Shaping a minibinder for a Marinobacter tyrosine phosphatase

The surface this binder covers is a patchwork of helix and loop on a protein-tyrosine-phosphatase from an unclassified Marinobacter, or possibly one domain of it. It runs from the target's N-terminus, past a short, positively charged helical stretch, to a loop rich in aromatic rings and the helix that follows. The binder is an 85-residue helical protein that lays its first helix across this area.

Target sequence: MGAYRHYQGVTPGAGQRVVFICSGNICRSPLAEYYARSLGLEAGSCGLDCGVGFPADPRVVQYGRQVNLNLDAHQTKRADEFPFRPDDLIVVMEPKHVRKFHQQVGTKHKIVLAGLCCPEPFPYLHDPYNCSPQYFARCEALVMSSVRGLCAKN

Starting binder: QEEILERFEKILGIFRILERDGFENYEKPDLNAPSIIKKMFEDNPKIKEEMRKYIKENYGSEYADRFFKYLKNPLFLALFDLYLK

In silico complex, binder last:
């Protein structure tokens, strides 16, 4: 994590919304959003390279059901039109998302890399789209682990 | 420059998953396909050495040795290519 240690996780403050961001807003960030809400956080999600109004990926919806999360209401939102609050905590999935968020939204928000919140921190949480079932499940489990780490009591 | 570090961390992220779960338990890819990462290092030996240094500095020498040892395994290379795309 040396080059990316600046993006280490911080626990959200009382009342601080967390906004999860990935590229498509169909696999990683919707799962993170719904799991964070189930843990008591105010959360949202959007994508850096997506359309508007599409559902979460069917495999992610099914994965969510297996962990008691209902993602049926999810609709994709674009980061460049998302109504960010000044104090939102931004949580991205990959190092390249930091650069793309700065390009599309700006540099005023605190950014965290989700993977650095895991017990074994790595900056990169791989996009599970089109991956094998075992690899997909591992990727989504790491997303869940990152949310748990973000929510850890301090 | 910034993009090269992004690429290194993507590669390491995939390696982490494949190493931890036992890559032989995943789907069997085409072992005869050319390796993307092997070709990248052959075409760019300086990038290979930059990556070795990056891994040593940020994750330790033992981790660097394991990463480059796995690059000699044809099954690992083929699986890696499936997910690097």
């Amino acid at each position: 994590m040396g080059a990316y240690r600046h993006y280490q996780g911080v626990t959200p403050g009382a009342g601080q919304r967390v906004v999860f961001i990935c590229s498509g807003n169909i696999c990683r960030s919707p799962l993170a959003e719904y799991y964070a809400r189930s843990l008591g956080l105010e959360a949202g999600s959007c994508g850096l390279d997506c359309g508007v109004g599409f559902p979460a990926d069917p495999r992610v919806v099914q994965y969510g059901r297996q962990v008691n999360l209902n993602l049926d209401a999810h609709q994709t939102k674009r980061a460049d039109e998302f109504p960010f609050r000044p104090d939102d905590l931004i949580v991205v999935m990959e190092p390249k998302h930091v650069r793309k968020f700065h390009q599309q939204v700006g540099t005023k928000h605190k950014i965290v890399l989700a993977g650095l919140c895991c017990p074994e921190p790595f900056p990169y949480l791989h996009d599970p789209y089109n991956c094998s079932p075992q690899y997909f499940a591992r990727c989504e489990a790491l997303v869940m682990s990152s949310v748990r780490g973000l929510c850890a009591k301090n | 420059q910034e993009e090269i570090l992004e690429r290194f961390e993507k590669i390491l992220g995939i390696f982490r998953i494949l190493e931890r779960d036992g890559f032989e338990n995943y789907e069997k890819p085409d072992l005869n396909a050319p390796s993307i990462i092997k070709k990248m290092f052959e075409d760019n030996p300086k990038i290979k050495e930059e990556m070795r240094k990056y891994i040593k500095e940020n994750y330790g020498s033992e981790y660097a040795d394991r990463f480059f040892k796995y690059l000699k395994n044809p099954l690992f290379l083929a699986l890696f290519d499936l997910y690097l795309k």

Every structure here is computed, and every effect on binding is judged by scoring a predicted interface, with nothing measured. In each round, a script mutates the binder in the best design so far, and the result is compared with that design.

Round 1. What happens when the binder's Ile4 and Phe80 both go to Leu? Neither residue, in the first and fifth helices respectively, has a steady contact with the target. Prediction: The mutant is superior by the score, and both mutations are kept. The leucines make no steady contact either, but the binder's Arg16 gains a salt bridge to the target's Glu120, while some contacts with the target's Tyr4 and Arg138 disappear. Any benefit is presumably indirect.

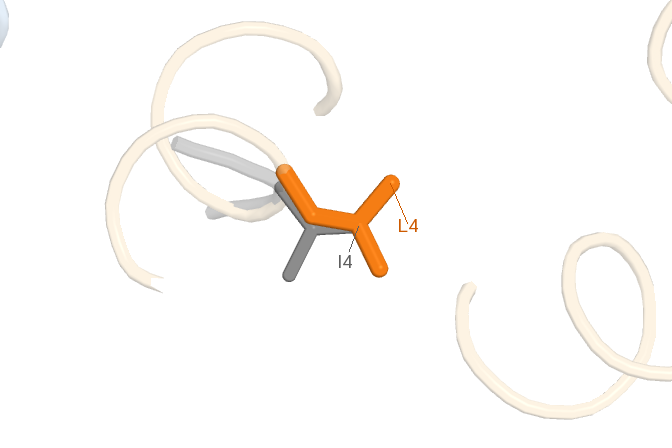
Ile4 to Leu, with no target residue near enough to draw; close-ups show the old side chain in gray, the new in orange and target residues in blue. These views use one predicted model apiece and draw its polar contacts as dashes; the text goes by what most predictions agree on, which may be fewer bonds.

Round 2. How does the binder respond to Arg16 to Tyr with Tyr83 to Ala? Arg16, in the first helix, forms a salt bridge and a backbone hydrogen bond with the target's Glu120 and lies against Phe122. Tyr83, in the fifth, hydrogen-bonds to the target's His126 and Ser132 and contacts Cys131 and Tyr135. Prediction: By the score, this pair is far inferior. No reliable complex emerges, and with two well-connected residues changed, the blame cannot be divided.

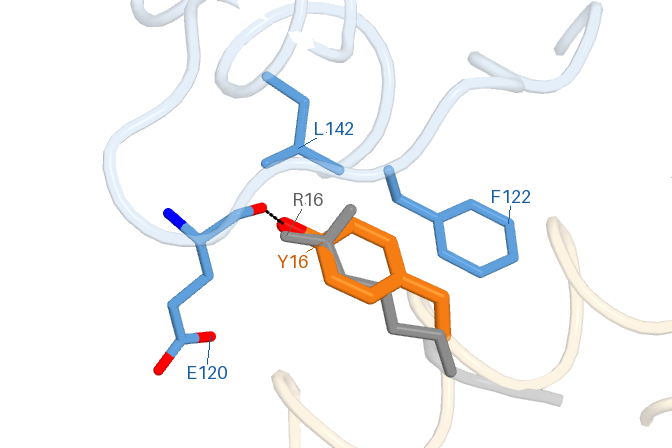
Arg16 to Tyr, with the target's Glu120, Phe122 and Leu142.

Round 3. What about Arg16 to Asn alone? This replaces the long, charged side chain that reaches the target's Glu120 and Phe122 with a short, neutral one. Prediction: The single mutant is far inferior by the score. The model cannot place it with confidence, which suggests that arginine's charge, reach or both matter here.

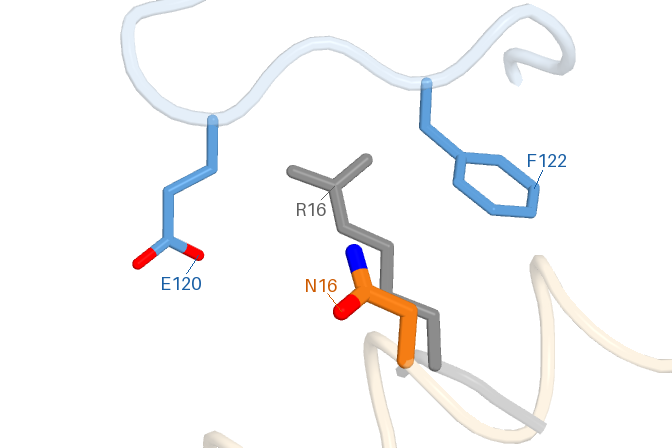
Arg16 to Asn, beside the target's Glu120 and Phe122.

Round 4. Where do Arg20 to Leu and Leu75 to Glu lead? Arg20, late in the first helix, sits near another positive charge, the target's Arg138. Leu75, in the fifth helix, has no steady target contact. Prediction: This design is superior by the score and becomes the best so far. Leu20 nestles against the target's Leu142, while Glu75 stays off the interface. Trading charge repulsion for a hydrophobic contact is a plausible explanation, though neither mutation is tested alone.

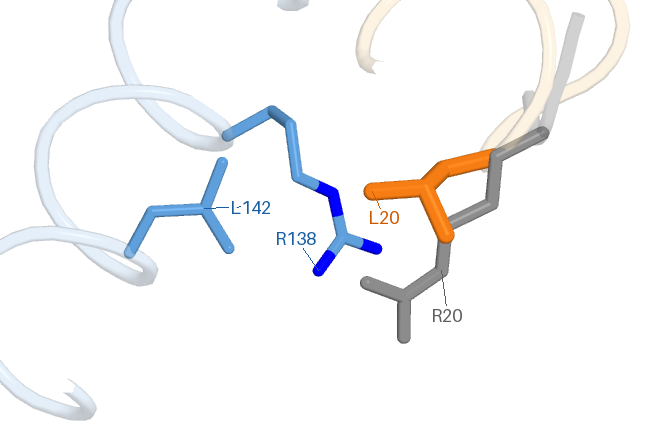
Arg20 to Leu, with the target's Arg138 and Leu142.

Round 5. What follows from Lys10 to Tyr and Tyr26 to His? Lys10, in the first helix, rests on the target's Tyr124. Tyr26, in the loop after that helix, covers the target's Gln134 and Tyr135. Prediction: The result is far inferior by the score. With no dependable binding arrangement to inspect, either the bulky ring at 10 or the smaller, more polar one at 26 could be responsible.

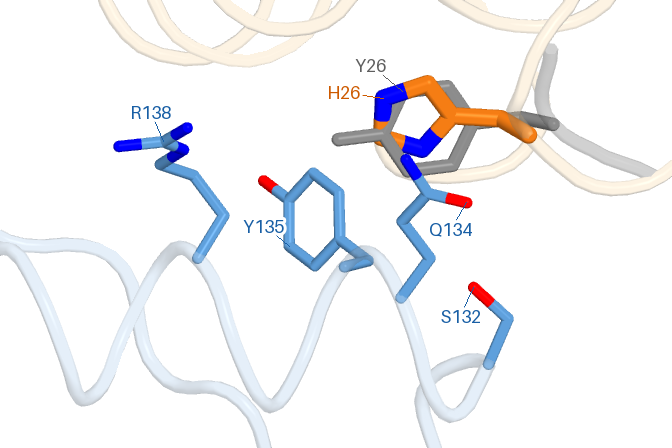
Tyr26 to His, near the target's Ser132, Gln134, Tyr135 and Arg138.

Round 6. How do Arg16 to Leu and Asn25 to His fare? Arg16 engages the target's Glu120 and Phe122, whereas the loop residue Asn25 only grazes the target's Gln134. Prediction: The score marks the pair as far inferior. The complex is too uncertain to interpret. His25 may contribute, but tyrosine, asparagine and leucine at 16 all lack the positive charge that pairs with Glu120.

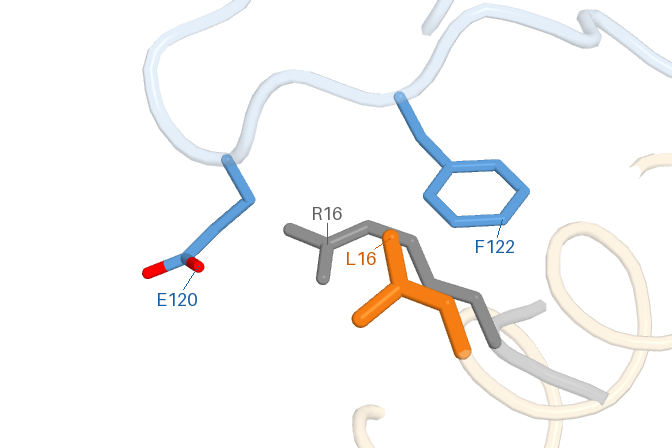
Arg16 to Leu, with the target's Glu120 and Phe122.

Round 7. What does Glu6 to Asp do? Glu6, early in the first helix, lies along the target's Pro95 and Lys96 and forms a salt bridge with Arg99. Prediction: Aspartate is inferior by the score. It keeps the salt bridge but loses the packing on both neighbors. Glutamate's extra methylene probably lets one side chain supply both charge and surface contact.

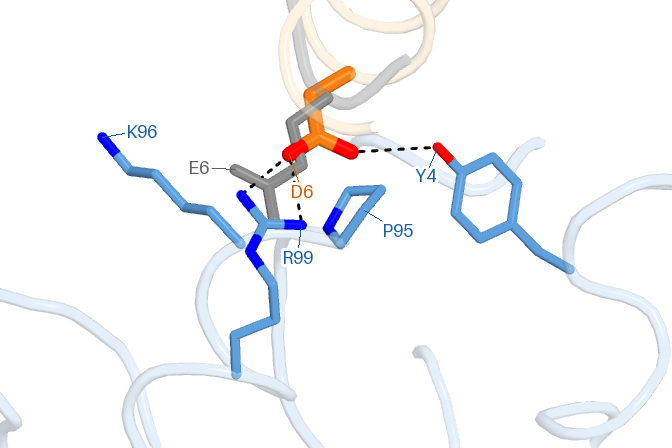
Glu6 to Asp, among the target's Tyr4, Pro95, Lys96 and Arg99.

Round 8. What comes of Ile17 to Tyr with Tyr54 to His? Ile17, in the first helix, sits against the target's Tyr135, Arg138 and Leu142. Tyr54, in the third, contacts the target's Ala3 and hydrogen-bonds to its backbone. Prediction: This combination is far inferior by the score. Tyr17 adds contacts with the target's Leu125, His126 and Cys139, but His54 loses hold of Ala3. The large ring may crowd its site, or the loss at 54 may dominate; extra contacts alone do not ensure stronger predicted binding.

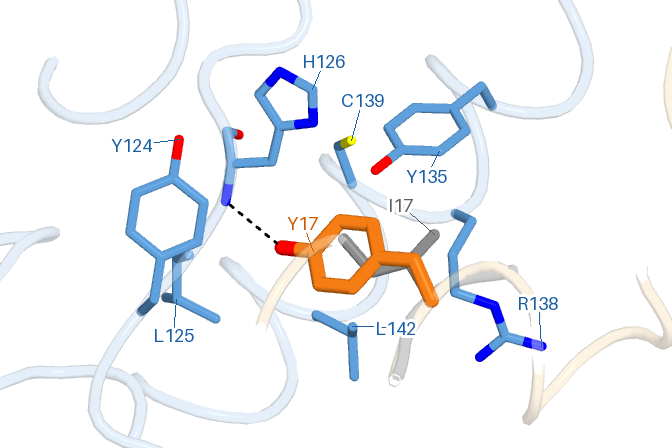
Ile17 to Tyr, with target residues including His126, Tyr135, Arg138 and Leu142.

Round 9. What if Glu6 to Asp comes with Tyr26 to Phe? Glu6 meets the target's Pro95, Lys96 and Arg99, and Tyr26 meets its Gln134 and Tyr135. Prediction: Together they are far inferior by the score. Asp6 keeps its salt bridge and hydrogen-bonds to the target's Tyr4, and Phe26 retains the ring's contacts. The drop exceeds that for Asp6 alone, so the tyrosine hydroxyl seems to matter, although the contacts at 26 do not show why.

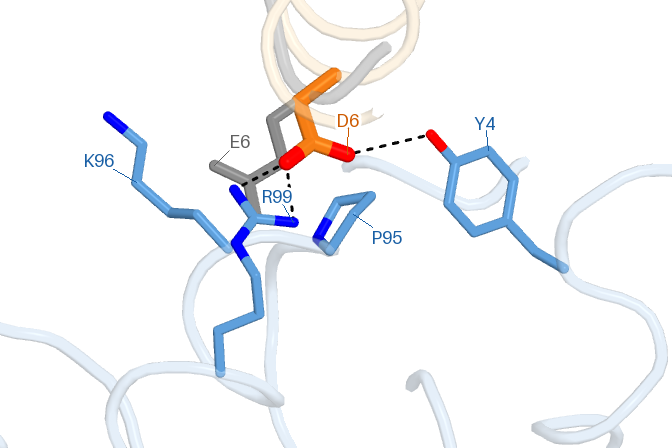
Glu6 to Asp, with the target's Tyr4, Pro95, Lys96 and Arg99.

Round 10. How does the first helix take Gly13 to Gln and Leu18 to Ile? Gly13 skims the target's Phe122 and Tyr124, and Leu18 leans on its Tyr135. Prediction: The mutant comes out inferior by the score. Gln13 contacts Tyr124 and hydrogen-bonds to its backbone, but Ile18 scarcely reaches Tyr135. Looser packing at 18 or added bulk at 13 may outweigh the new bond.

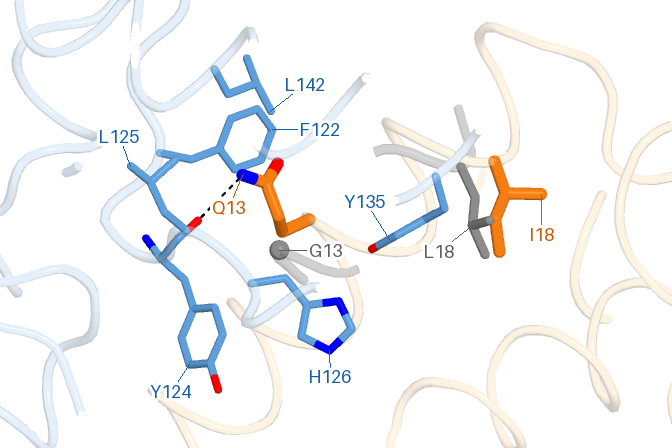
Gly13 to Gln and Leu18 to Ile, with target residues including Phe122, Tyr124 and Tyr135.

Round 11. What is the effect of Asn25 to Lys? This loop residue makes only glancing contact with the target's Gln134. Prediction: Lysine is superior by the score and is carried forward. Its own contact is just as faint, but the binder's Tyr26 gains a backbone hydrogen bond to the target's Ser132, and the binder's Tyr59 meets the target's Phe122. The loop may be settling into a better position.

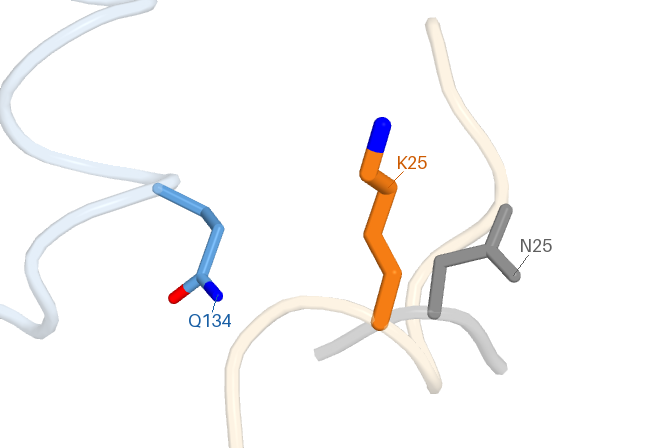
Asn25 to Lys, next to the target's Gln134.

Round 12. What changes with Lys10 and Glu27 both mutated to Gln? Lys10 lies on the target's Tyr124, and Glu27, in the loop, touches its Ser132. Prediction: By the score, the neutral pair is inferior. Gln10 still meets Tyr124, but Gln27 loses its contact. The binder's Tyr26 also loses its bond to Ser132, and Arg16 its salt bridge, so the cost may be spread across the interface.

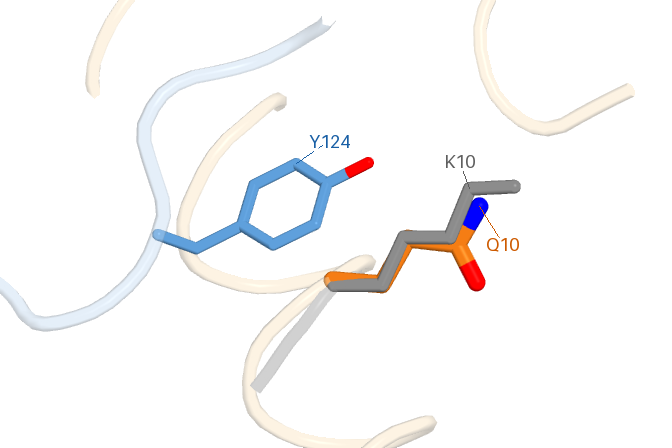
Lys10 to Gln, beside the target's Tyr124.

Round 13. How do Tyr26 to Phe and Tyr54 to Asn play out? Tyr26 covers the target's Gln134 and Tyr135 and bonds through its backbone to Ser132, while Tyr54 rests on the target's Ala3. Prediction: This design proves far inferior by the score. Phe26 keeps the packing without the hydrogen bond, and Asn54 has no steady contact. Both positions also feature in earlier large drops, so either could contribute.

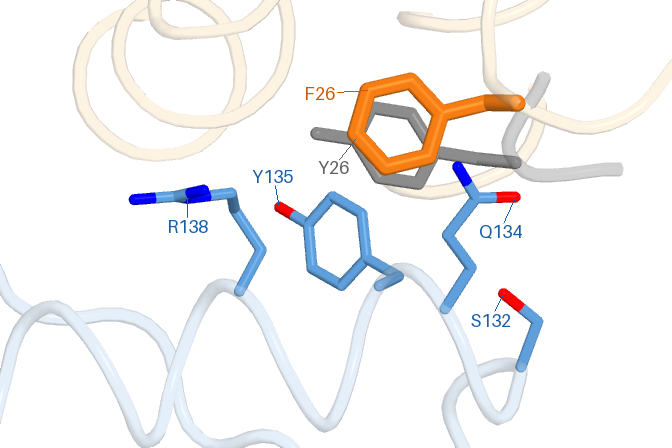
Tyr26 to Phe, with the target's Ser132, Gln134, Tyr135 and Arg138.

Round 14. What do Glu3 to Ser and Glu9 to Gly do to the first helix? Glu3 forms a salt bridge with the target's Arg99, and Glu9 contacts the target's Tyr4, Pro95 and Pro123. Prediction: The score rates this mutant far inferior. Ser3 has no steady contact, and Gly9 only brushes the target's Pro123 and Tyr124. Lost charge pairing and packing are likely causes, and glycine may also loosen the helix.

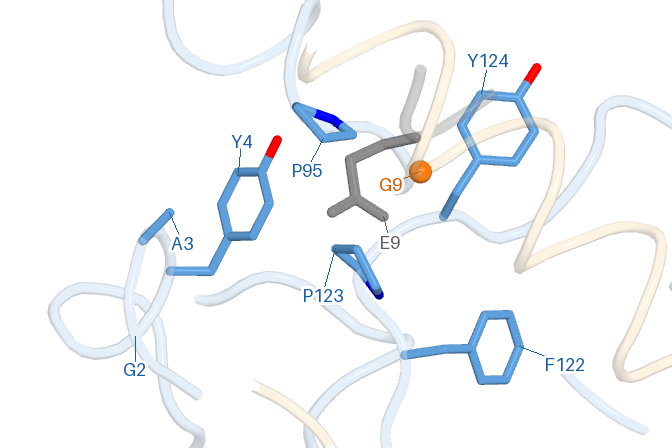
Glu9 to Gly, with target residues including Tyr4, Pro95, Pro123 and Tyr124.

Round 15. What results from Leu5 to Glu and Met40 to Leu? Leu5, in the first helix, grazes the target's Ala3 and Tyr4. Met40, in the second, has no steady target contact. Prediction: The two designs are about level by the score, so neither mutation is kept. Glu5 barely reaches Tyr4 and Leu40 remains off the interface, consistent with both positions being peripheral.

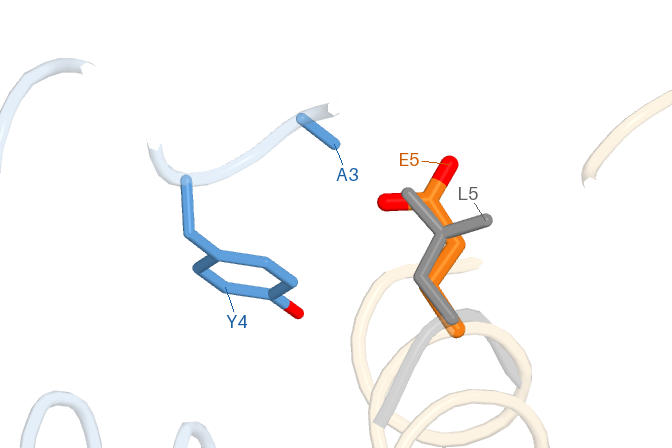
Leu5 to Glu, near the target's Ala3 and Tyr4.

Round 16. Where do Tyr54 to Ile and Tyr83 to Ala leave the design? Tyr54 contacts the target's Ala3, while Tyr83 combines packing and hydrogen bonds across the target's His126, Cys131, Ser132 and Tyr135. Prediction: It ends up far inferior by the score. As in the earlier design with Ala83, no convincing complex forms in the model. That casts suspicion on losing Tyr83, though a second mutation is present both times.

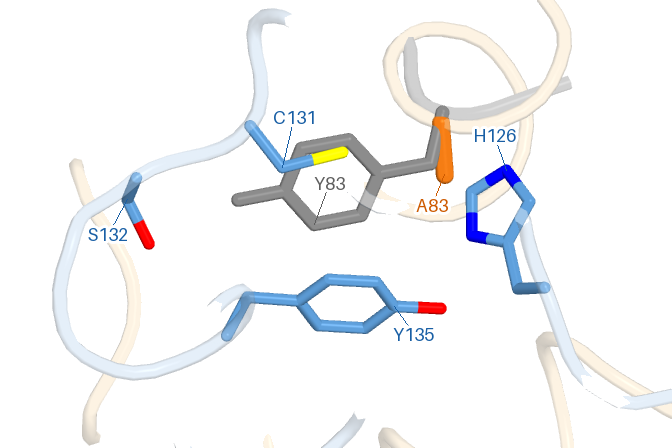
Tyr83 to Ala, laid onto the earlier design's pose, with the target's His126, Cys131, Ser132 and Tyr135.

Round 17. What about Glu6 to Asp alongside Glu27 to Ala? Glu6 spans the target's Pro95, Lys96 and Arg99, and Glu27 touches its Ser132. Prediction: The pair is far inferior by the score. Asp6 keeps Lys96 and Arg99 but loses Pro95. Ala27 has no steady contact, and the binder's Tyr26 loses its bond to Ser132, as it does with Gln27. Glutamate at 27 may help position the loop.

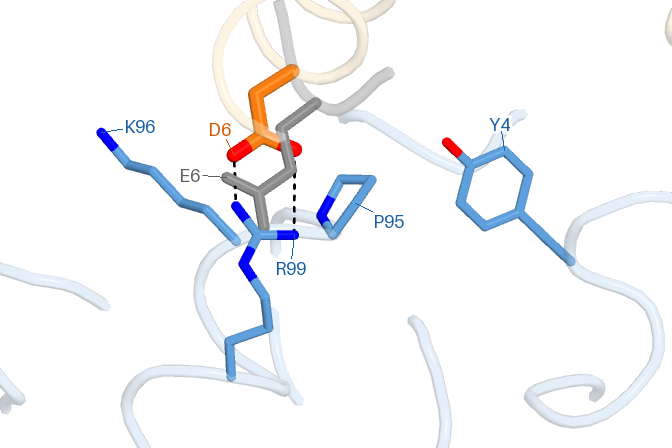
Glu6 to Asp, facing the target's Tyr4, Pro95, Lys96 and Arg99.

Round 18. How does Glu6 to Asp combine with Tyr63 to Arg? Glu6 contacts the target's Pro95, Lys96 and Arg99, while Tyr63, in the fourth helix, just brushes its Phe122. Prediction: The combination is inferior by the score. Arg63 forms a salt bridge with the target's Glu120, but the binder's Arg16 loses its hydrogen bond there, so the arginines may compete. Asp6 bonds to the target's Tyr4 and Arg99 yet again loses Pro95, which could itself explain the decline.

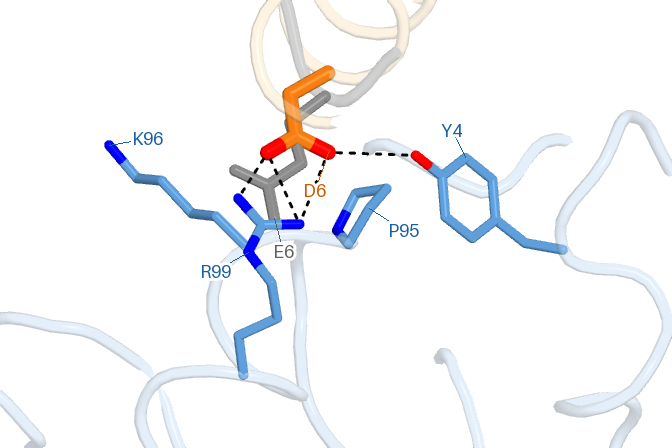
Glu6 to Asp, shown with the target's Tyr4, Pro95, Lys96 and Arg99.

Round 19. What follows from Glu2 to Gln and Tyr63 to Phe? Glu2, at the start of the first helix, lies against the target's Arg99, and Tyr63 is in faint contact with its Phe122. Prediction: This design is superior by the score, and both mutations stay. Gln2 keeps the Arg99 contact, while Phe63 now packs against Phe122. A snugger hydrophobic pairing of rings may be the reason, though the mutations are not separated.

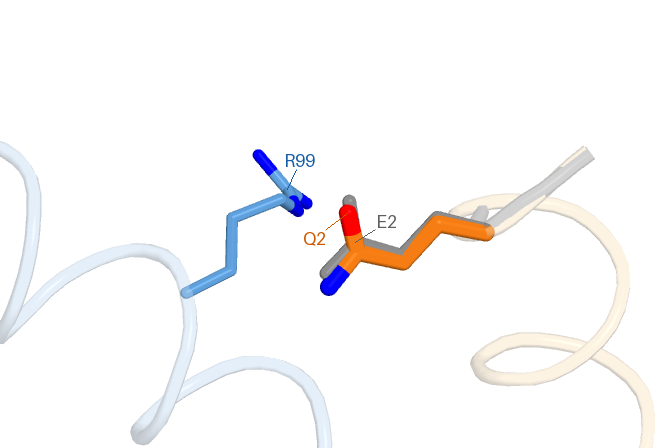
Glu2 to Gln, beside the target's Arg99.

The best design overall carries Glu2 to Gln, Ile4 to Leu, Arg20 to Leu, Asn25 to Lys, Tyr63 to Phe, Leu75 to Glu and Phe80 to Leu. It is far superior to the start by the score, and its interface is predicted with confidence.

Final binder: QQELLERFEKILGIFRILELDGFEKYEKPDLNAPSIIKKMFEDNPKIKEEMRKYIKENYGSEFADRFFKYLKNPEFLALLDLYLK

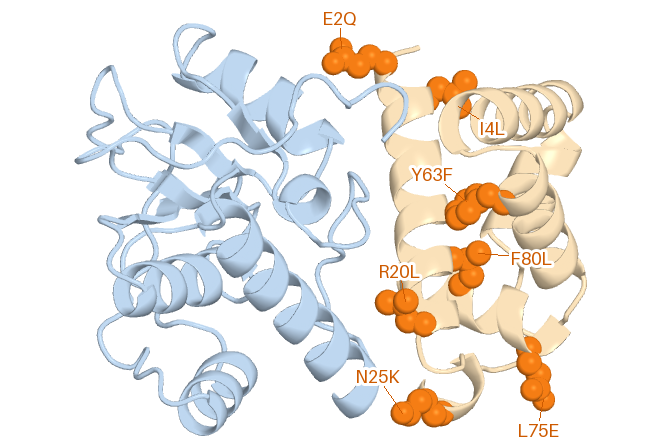
The whole final complex, with the target in pale blue, the binder in pale orange and side chains that differ from the start as orange spheres.

So what does this target want? The predictions favor a first helix that matches each patch it crosses. Glutamates at binder positions 3 and 6 pair with the target's Arg99, and those at 6 and 9 are long enough to pack on its Pro95. Arginine at 16 serves the target's Glu120 and Phe122 together. Aliphatic side chains at 17, 18 and 20 cover the patch formed by the target's Tyr135 and Leu142, while the binder's Asp21 pairs with the target's Arg138.

Beyond that helix, the favored binder has Lys25, Tyr26 and Glu27 in the loop by the target's Ser132 and Gln134, Tyr54 on the target's Ala3, Phe63 on its Phe122, and Tyr83 between its His126 and Tyr135. Much of this evidence comes from paired mutations, so individual contributions remain uncertain.

The predictions argue most directly against replacing the binder's Arg16 or shortening its Glu6. They also suggest avoiding substitutions at tyrosines 26, 54 and 83, even one as mild as phenylalanine at 26, and keeping positive charge away from the target's Arg138.